# An antibody meets a glutamate-bearing helical patch

Let's begin with a glutamate. It sat on a helix of our target, a nuclear transport factor 2 family protein from Micromonospora, where both chains of an antibody Fv reached for it. Every structure and outcome here was computed, not measured, with each substitution judged by how a predictive model rated the interface.

The target: MTTENKTIVQRALAGLIETGDVDVLAQLLKDDFVHHRPGSITSTKREWLAAVRAALVPLAGMRVEIHQVLADGDHVVVHSRRWLSDAGPEIAVVDIWRIDHGLIAEGWEIIEPVAQVAANLTWWAPARR

The starting antibody: VH: EVQLQQSGPELVKPGASVKMSCKASGYTFALYNMHWVKQKPGQGLEWIGYIGRGSGEPKYNEKFKGKATLTSDKSSSTAYMELSSLTSEDSAVYYCARDPGMDYWGQGTLVTVSA VL: DIVMTQSPATLSVTPGDRVSLSCRASQSILPFVHWYRQKSHESPRLLIKYAKILMSGIPSRFSGSGSGSDFTLSINSVEPEDVGVYYCQNYDSGSYTFGSGTKLEIK

Folding the sequences together gives this model.
């Protein structure tokens, strides 16, 4: 069950990265799928797939390095590094997926731009003017 | 309109090499992988590999490593395949096909290796 | 490598028949199966991707289904223009292996 859930997530991610085809995701998402971003931002399946499709154009050639894939119960956590070029923008990403009867039912994504890591470390003490 | 135009037929001798082209139009070339597929006369389809979207890194079916070399030229929107050390087993029609799902195919390039 | 086994090798039908073409993968790959038709002297044409998604411009009489390692392409009322060789393809794990094909003929 946890091994199958990891496999579902890994296949979806690998297929999307390799081909740029969001229809991989459409087949693996439940119809009532909801995606979450920080700040209480949510997207329906249709809204999220449209956003992913649009993002794949500027992200052509994005490199991804998977650091960890963890599973507990019906949740899968993927920790990854993503960048566009050696000198270009780089992010650390944590994705959390909830699996329901072999389909992805819910997702949460946390993105940290590497350029902001030092400033973010002291988030309680904004830079002095 | 998406179109994939392949180079013309090739008649070559055993032991030689051949390089064929697949020119894409009607879309942004670098956004999609370009696959190559072999079909011997009267036989089925066999996947060779692709030249990757974005950076243009190739991926090969293990059977064709050392036989096929995949490259591309983004400025001309053209993918290339070179076949080396030709034998009669290499006589086939070779197709290019665009991802996702190989939704558009070229017309094929016939390669005939004459003994 | 994943082996894709198609049956039957040849299927002879009458226009209007409902037909089903079978494809079995050597391991579970759902939904990573594509279906193509190749008419005589033509390039293959993608009909269905990811087992069930009908491509734009393909008639609604075509449909796909699958479970685990068993996949089916169905034509609910065959027309003469549907003659050709139908291939399934594995699209999982970076291996894009084709089945041997099913030839569809009109009696």
């Amino acid at each position: 069950m946890t091994t199958e859930n990891k496999t579902i997530v890994q296949r979806a991610l690998a297929g999307l990265i390799e081909t740029g085809d969001v229809d991989v995701l459409a087949q693996l998402l439940k119809d009532d799928f909801v995606h979450h971003r920080p700040g209480s931002i949510t997207s329906t399946k249709r809204e999220w797939l449209a956003a992913v499709r649009a993002a794949l154009v500027p992200l052509a050639g994005m490199r991804v390095e998977i650091h960890q894939v963890l599973a507990d119960g019906d949740h899968v956590v993927v920790h990854s590094r993503r960048w566009l070029s050696d000198a270009g923008p780089e992010i650390a990403v944590v994705d959390i997926w909830r699996i329901d009867h072999g389909l992805i039912a819910e997702g949460w994504e946390i993105i940290e731009p590497v350029a902001q890591v030092a400033a973010n470390l002291t988030w309680w003490a904004p830079a002095r003017r | 309109e998406v179109q994939l135009q392949q180079s013309g037929p090739e008649l070559v001798k055993p032991g030689a090499s051949v390089k064929m082209s697949c020119k894409a139009s009607g879309y942004t070339f670098a956004l999609y992988n370009m696959h190559w597929v072999k079909q011997k006369p009267g036989q089925g389809l066999e996947w060779i590999g692709y030249i990757g979207r974005g950076s243009g890194e190739p991926k090969y079916n293990e059977k064709f490593k050392g036989k096929a070399t995949l490259t591309s030229d983004k400025s001309s929107s053209t993918a290339y395949m070179e076949l080396s050390s030709l034998t009669s087993e290499d006589s086939a029609v070779y197709y290019c096909a665009r991802d996702p799902g190989m939704d558009y195919w070229g017309q094929g390039t016939l390669v005939t290796v004459s003994a | 490598d994943i082996v894709m086994t198609q049956s039957p090798a040849t299927l002879s039908v009458t226009p209007g028949d409902r037909v089903s073409l079978s494809c079995r993968a050597s391991q579970s790959i759902l939904p990573f199966v594509h279906w193509y038709r190749q008419k005589s002297h033509e390039s293959p044409r993608l009909l269905i991707k990811y087992a069930k998604i009908l491509m734009s411009g393909i008639p609604s009489r075509f449909s796909g289904s699958g479970s685990g390692s068993d996949f089916t392409l169905s034509i609910n009322s065959v027309e003469p223009e549907d003659v050709g060789v139908y291939y399934c393809q594995n699209y999982d794990s970076g291996s894009y292996t084709f089945g041997s094909g099913t030839k569809l003929e009109i009696k």

That glutamate was E18, with R11, D21 and D23 supplying further charges around the site. Antibody residues carry VH or VL, numbered sequentially along each chain; unprefixed residues belong to the target. Each candidate was built on the best design so far, the reference, and compared with it.

## 1. VH Y50G and VL Y96T

Both tyrosines hydrogen-bonded to E18, and VH Y50 also packed against it. Together, the substitutions compromised predicted affinity. No dependable pose emerged; presumably the small replacements left the glutamate poorly supported.

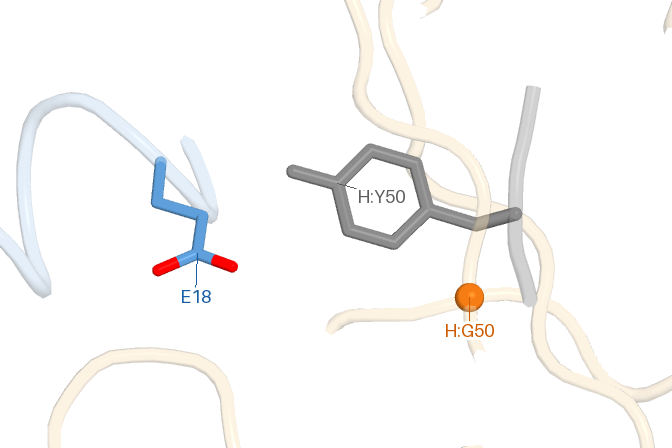
VH Y50G beside E18, with the old side chain gray, the new one orange and target residues blue. These views use one predicted model apiece and draw its polar contacts as dashes; the text follows the consensus of the predictions, so the two can differ.

## 2. VL Y91Q and VL Y96F

In CDR-L3, VL Y91 grazed T19, while VL Y96 offered its hydroxyl to E18. The takeaway: predicted binding deteriorated sharply. The model could not settle on a pose. Phenylalanine lacks that hydroxyl, a plausible cost, though losing the other ring may also have mattered.

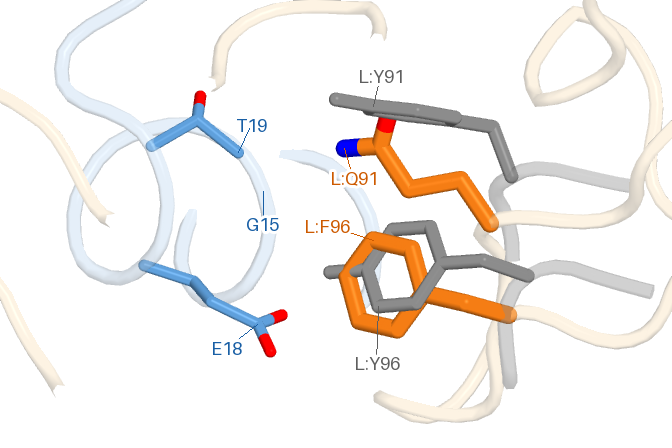
VL Y91Q and VL Y96F near G15, E18 and T19.

## 3. VH R53K and VH G54F

In CDR-H2, VH R53 hydrogen-bonded to the backbones of I17 and E18 and rested on T19; VH G54 brushed A60 and G61. This pair seemed inconsequential for predicted binding. Lysine kept the I17 bond and packed against E18, suggesting that another long, positive donor could serve. The phenylalanine found little to touch.

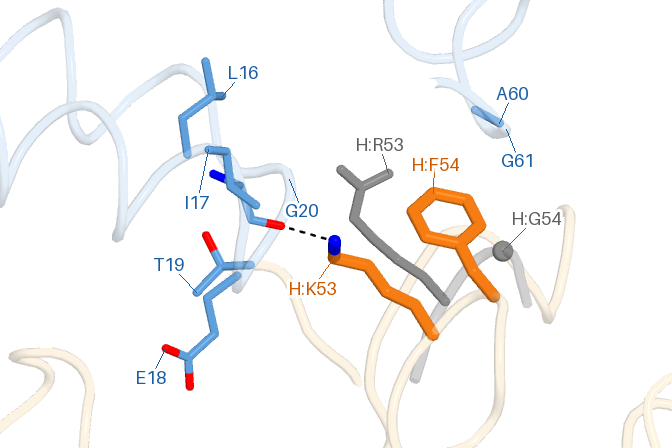
VH R53K and VH G54F near I17, E18, T19, A60 and G61.

## 4. VL S28N and VL Y50G

VL S28 made a backbone hydrogen bond to R11. VL Y50, in CDR-L2, hydrogen-bonded to D21 and Q27 and covered D21, D23 and V24. Computed affinity roughly matched the reference, which stayed in place.

Glycine retained only the backbone bond to Q27, VL I29 took over the R11 bond, and VH R53 slipped from E18 and T19. The contacts don't explain why so much loss was tolerated.

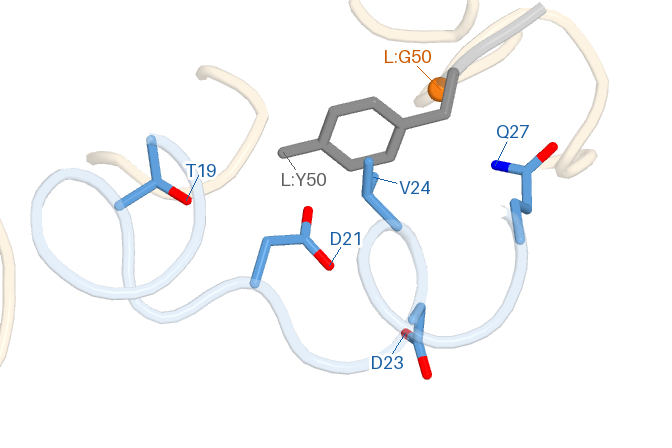
VL Y50G facing D21, D23, V24 and Q27.

## 5. VH R53H and VH K59Q

Here the backbone-binding arginine changed along with VH K59, a salt-bridge partner of E18. These substitutions severely compromised predicted affinity, and the placement became uncertain. Removing positive charge from both positions beside a glutamate was a likely cause.

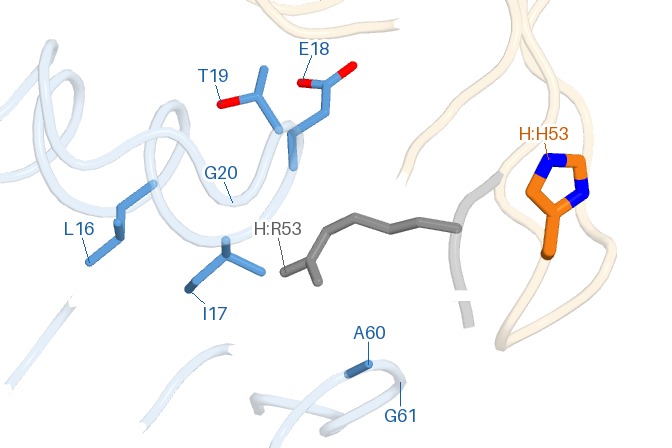
VH R53H, laid onto the earlier design's pose, near I17, E18 and T19.

## 6. VH R53E and VL L30I

VH R53 reached the target backbone, whereas VL L30 only skimmed R11. The message here: modelled binding deteriorated badly, with no reliable pose. A carboxylate cannot donate to backbone carbonyls and might repel E18, although the isoleucine's share was unknown.

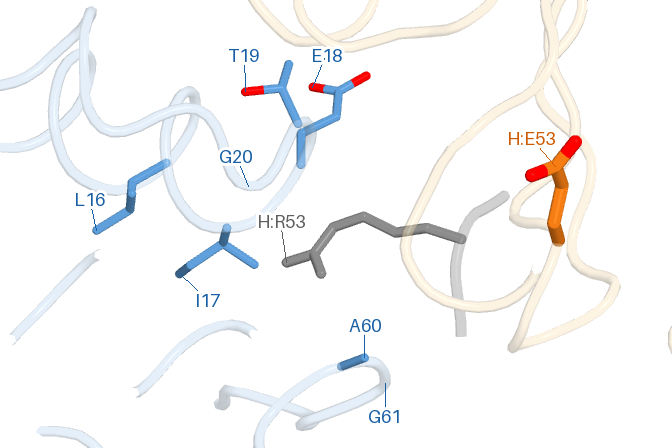
VH R53E, laid onto the earlier design's pose, near I17, E18 and T19.

## 7. VH R53S and VL F32L

Now the same arginine was paired with VL F32, whose ring lay against R11 and V24. The combination appeared strongly unfavorable to predicted binding. No convincing arrangement survived. Serine probably fell short of the backbone, and leucine lacked the flat aromatic face.

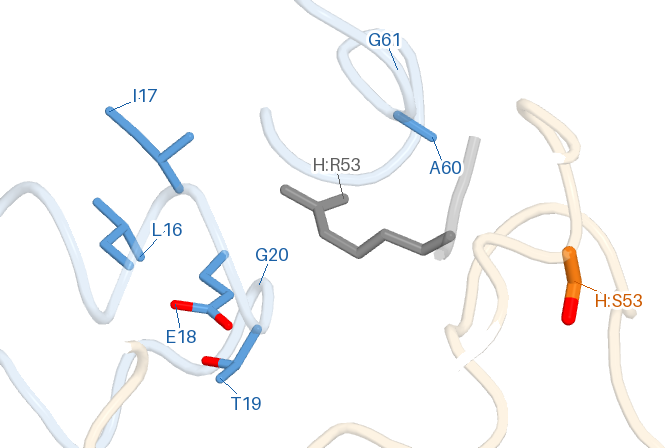
VH R53S, laid onto the earlier design's pose, near I17, E18 and T19.

## 8. VH Y50K and VL D92N

VH Y50 packed and hydrogen-bonded at E18, while VL D92 formed a salt bridge with R11. Expected affinity decreased relative to the reference, and the pose was unresolved. Lysine's attraction to glutamate apparently could not offset losing both the ring and the aspartate's charge.

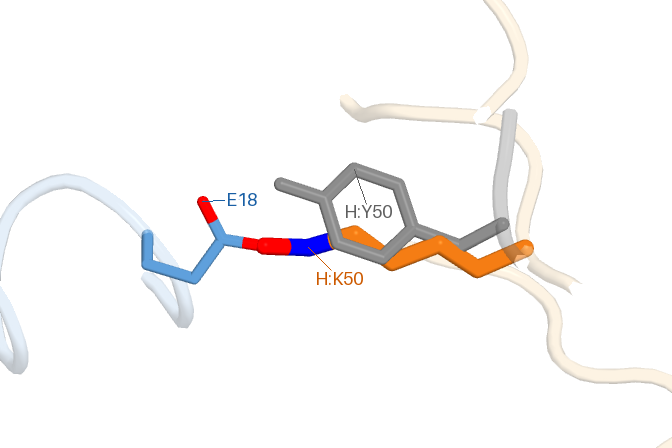
VH Y50K beside E18.

## 9. VH D103A and VL P31I

VH D103, in CDR-H3, had no lasting target contact; VL P31, in CDR-L1, rested on Q27 and L28. The substitutions boosted predicted affinity, and this candidate became the reference.

Isoleucine kept the proline's partners, and alanine stayed clear of the target. VL L30 gained packing on I8, VL Y91 on T19 and VL S93 on A14, while the VH K59 salt bridge and VL S28 bond dropped out. Better hydrophobic seating or less negative charge might have helped; neither substitution was tested alone.

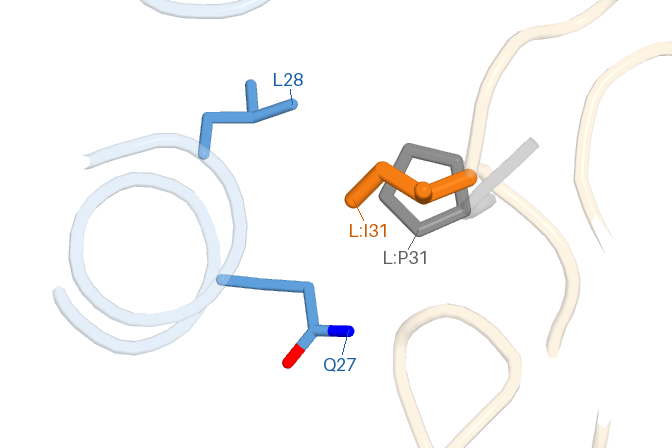
VL P31I against Q27 and L28.

## 10. VH A30L and VL K49H

VH A30 lay at the fringe of A60, and the framework residue VL K49 formed salt bridges with D21 and D23. The upshot: predicted binding deteriorated steeply. The model found no trustworthy pose. Histidine, shorter and mostly neutral, probably served those aspartates poorly, though the leucine could have contributed.

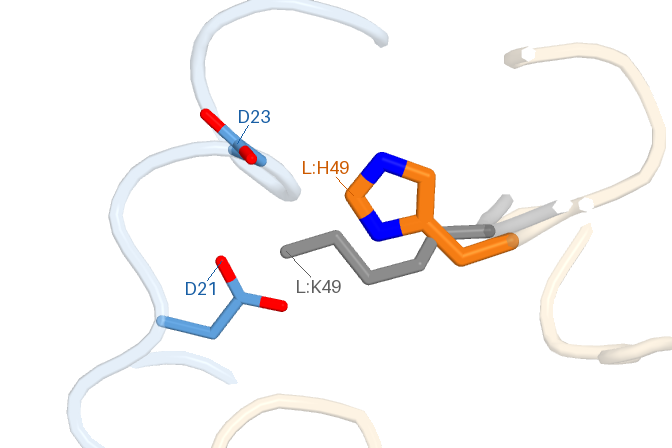
VL K49H near D21 and D23.

## 11. VH L31G

VH L31, in CDR-H1, packed against V57. This lone substitution seemed favorable to predicted binding and was carried forward.

Glycine hardly touched V57 or A60, but VH T28 and VH Y32 now met V57, and VH R53 bonded to the L56 backbone. Packing was lost between VH R53 and T19, and between VL L30 and I8. Removing the leucine may have let its neighbors settle closer.

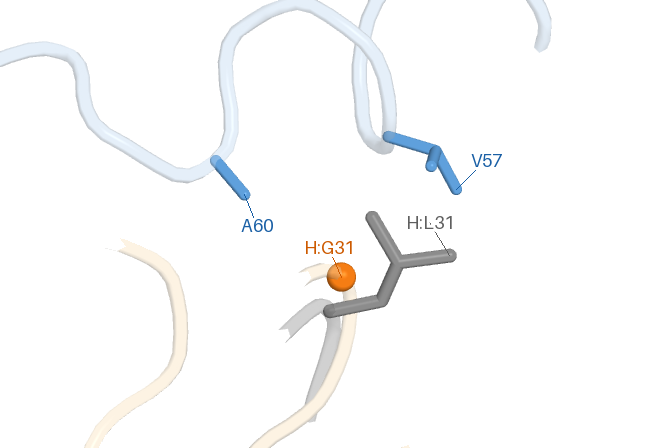
VH L31G near V57 and A60.

## 12. VH Y50F and VL S93P

Both old residues packed against E18 and hydrogen-bonded to it; VL S93 also touched A14. Computed affinity increased, giving us a new reference.

Both hydrogen bonds vanished, yet phenylalanine still covered E18, and proline lay across A14, G15 and E18. Proline may have fitted the small helix residues and stiffened CDR-L3. Given the earlier glycine and lysine candidates, the ring at VH position 50 seemed to matter more than its hydroxyl.

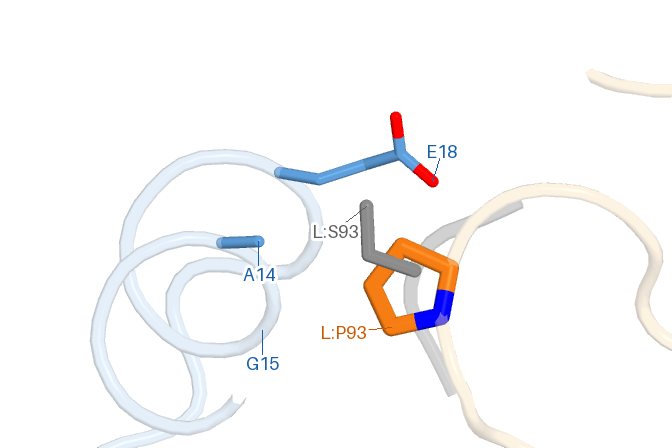
VL S93P against A14, G15 and E18.

## 13. VL I29Q and VL D92I

VL I29 scarcely reached R11, whereas VL D92 packed against it and paired with its charge. These substitutions weakened predicted affinity.

Glutamine touched E4 and made a backbone bond to R11. Isoleucine kept the packing without the salt bridge. Amid other shifts, VL I31 lost Q27 and VL P93 lost G15. As with the earlier asparagine, the missing negative charge was a reasonable suspect.

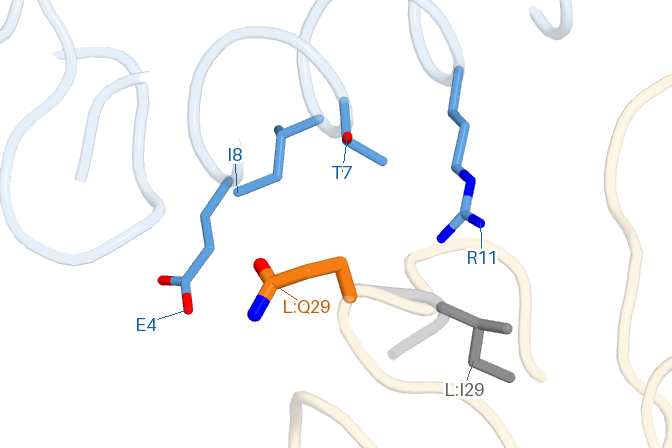
VL I29Q near E4 and R11, with the old binder laid onto the new pose.

## 14. VH P100E and VL F32R

VH P100, in CDR-H3, sat against D21, and VL F32 against R11 and V24. The lesson: modelled binding deteriorated greatly.

Both replacements kept that packing, and the arginine even bonded to the R11 backbone, while VL Y50 lost its packing on Q27. But glutamate now faced D21 and arginine faced R11, so like-charge repulsion probably dominated.

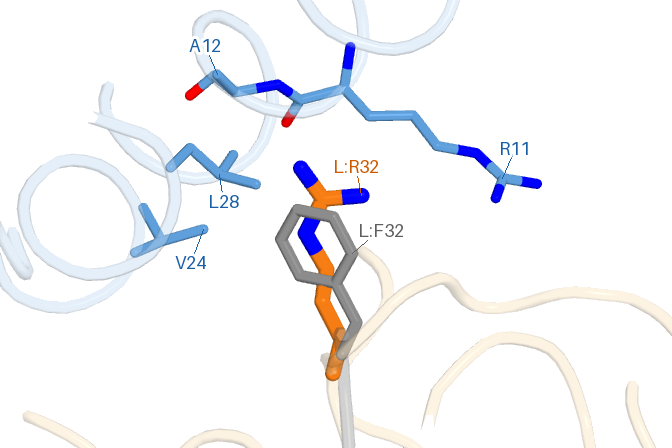
VL F32R near R11 and V24.

## 15. VH A30K and VL K49L

VH A30 bordered A60, and VL K49 bridged D21 and D23. The pair appeared highly unfavorable to predicted binding.

The new lysine remained peripheral. Leucine still touched D23 but formed no salt bridges, and VL Y50 lost its packing on Q27. Alongside the histidine candidate, this pointed to the lost charge, although VH A30 changed both times.

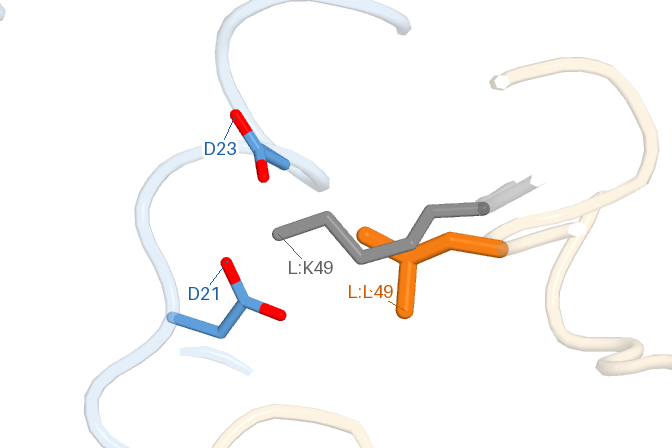
VL K49L near D21 and D23.

## What the predictions favored

Candidate 12 was the overall best, carrying VH L31G, VH Y50F, VH D103A, VL P31I and VL S93P. Its predicted binding far exceeded the starting design's, though the modelled interface was only moderately confident.

The final antibody: VH: EVQLQQSGPELVKPGASVKMSCKASGYTFAGYNMHWVKQKPGQGLEWIGFIGRGSGEPKYNEKFKGKATLTSDKSSSTAYMELSSLTSEDSAVYYCARDPGMAYWGQGTLVTVSA VL: DIVMTQSPATLSVTPGDRVSLSCRASQSILIFVHWYRQKSHESPRLLIKYAKILMSGIPSRFSGSGSGSDFTLSINSVEPEDVGVYYCQNYDPGSYTFGSGTKLEIK

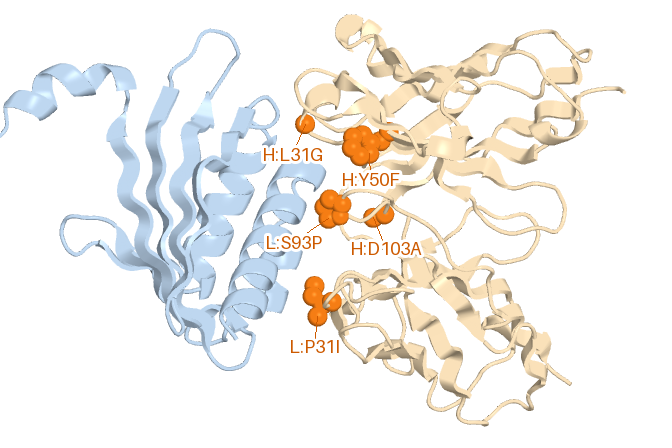
The whole final complex, with the target pale blue, the binder pale orange and side chains that differ from the start as orange spheres.

So what did this target want? Mostly on the evidence of paired substitutions, the predictions favored surrounding E18 with an aromatic ring at VH 50, a tyrosine at VL 96 and a lysine at VH 59, whose salt bridge was back in the final model. They favored a long, positive donor at VH 53 for the I17 backbone, a lysine at VL 49 for D21 and D23, and an aspartate at VL 92 for R11.

Between those charges, they preferred fitted nonpolar surfaces: phenylalanine at VL 32 over R11 and V24, isoleucine at VL 31 against Q27 and L28, and proline at VL 93 over A14 and G15. At VH 31, glycine was preferred to leucine, apparently leaving room near V57.

They argued against stripping the rings around E18, neutralizing the partners of R11 or the target's aspartates, and placing an acid beside D21 or a base beside R11.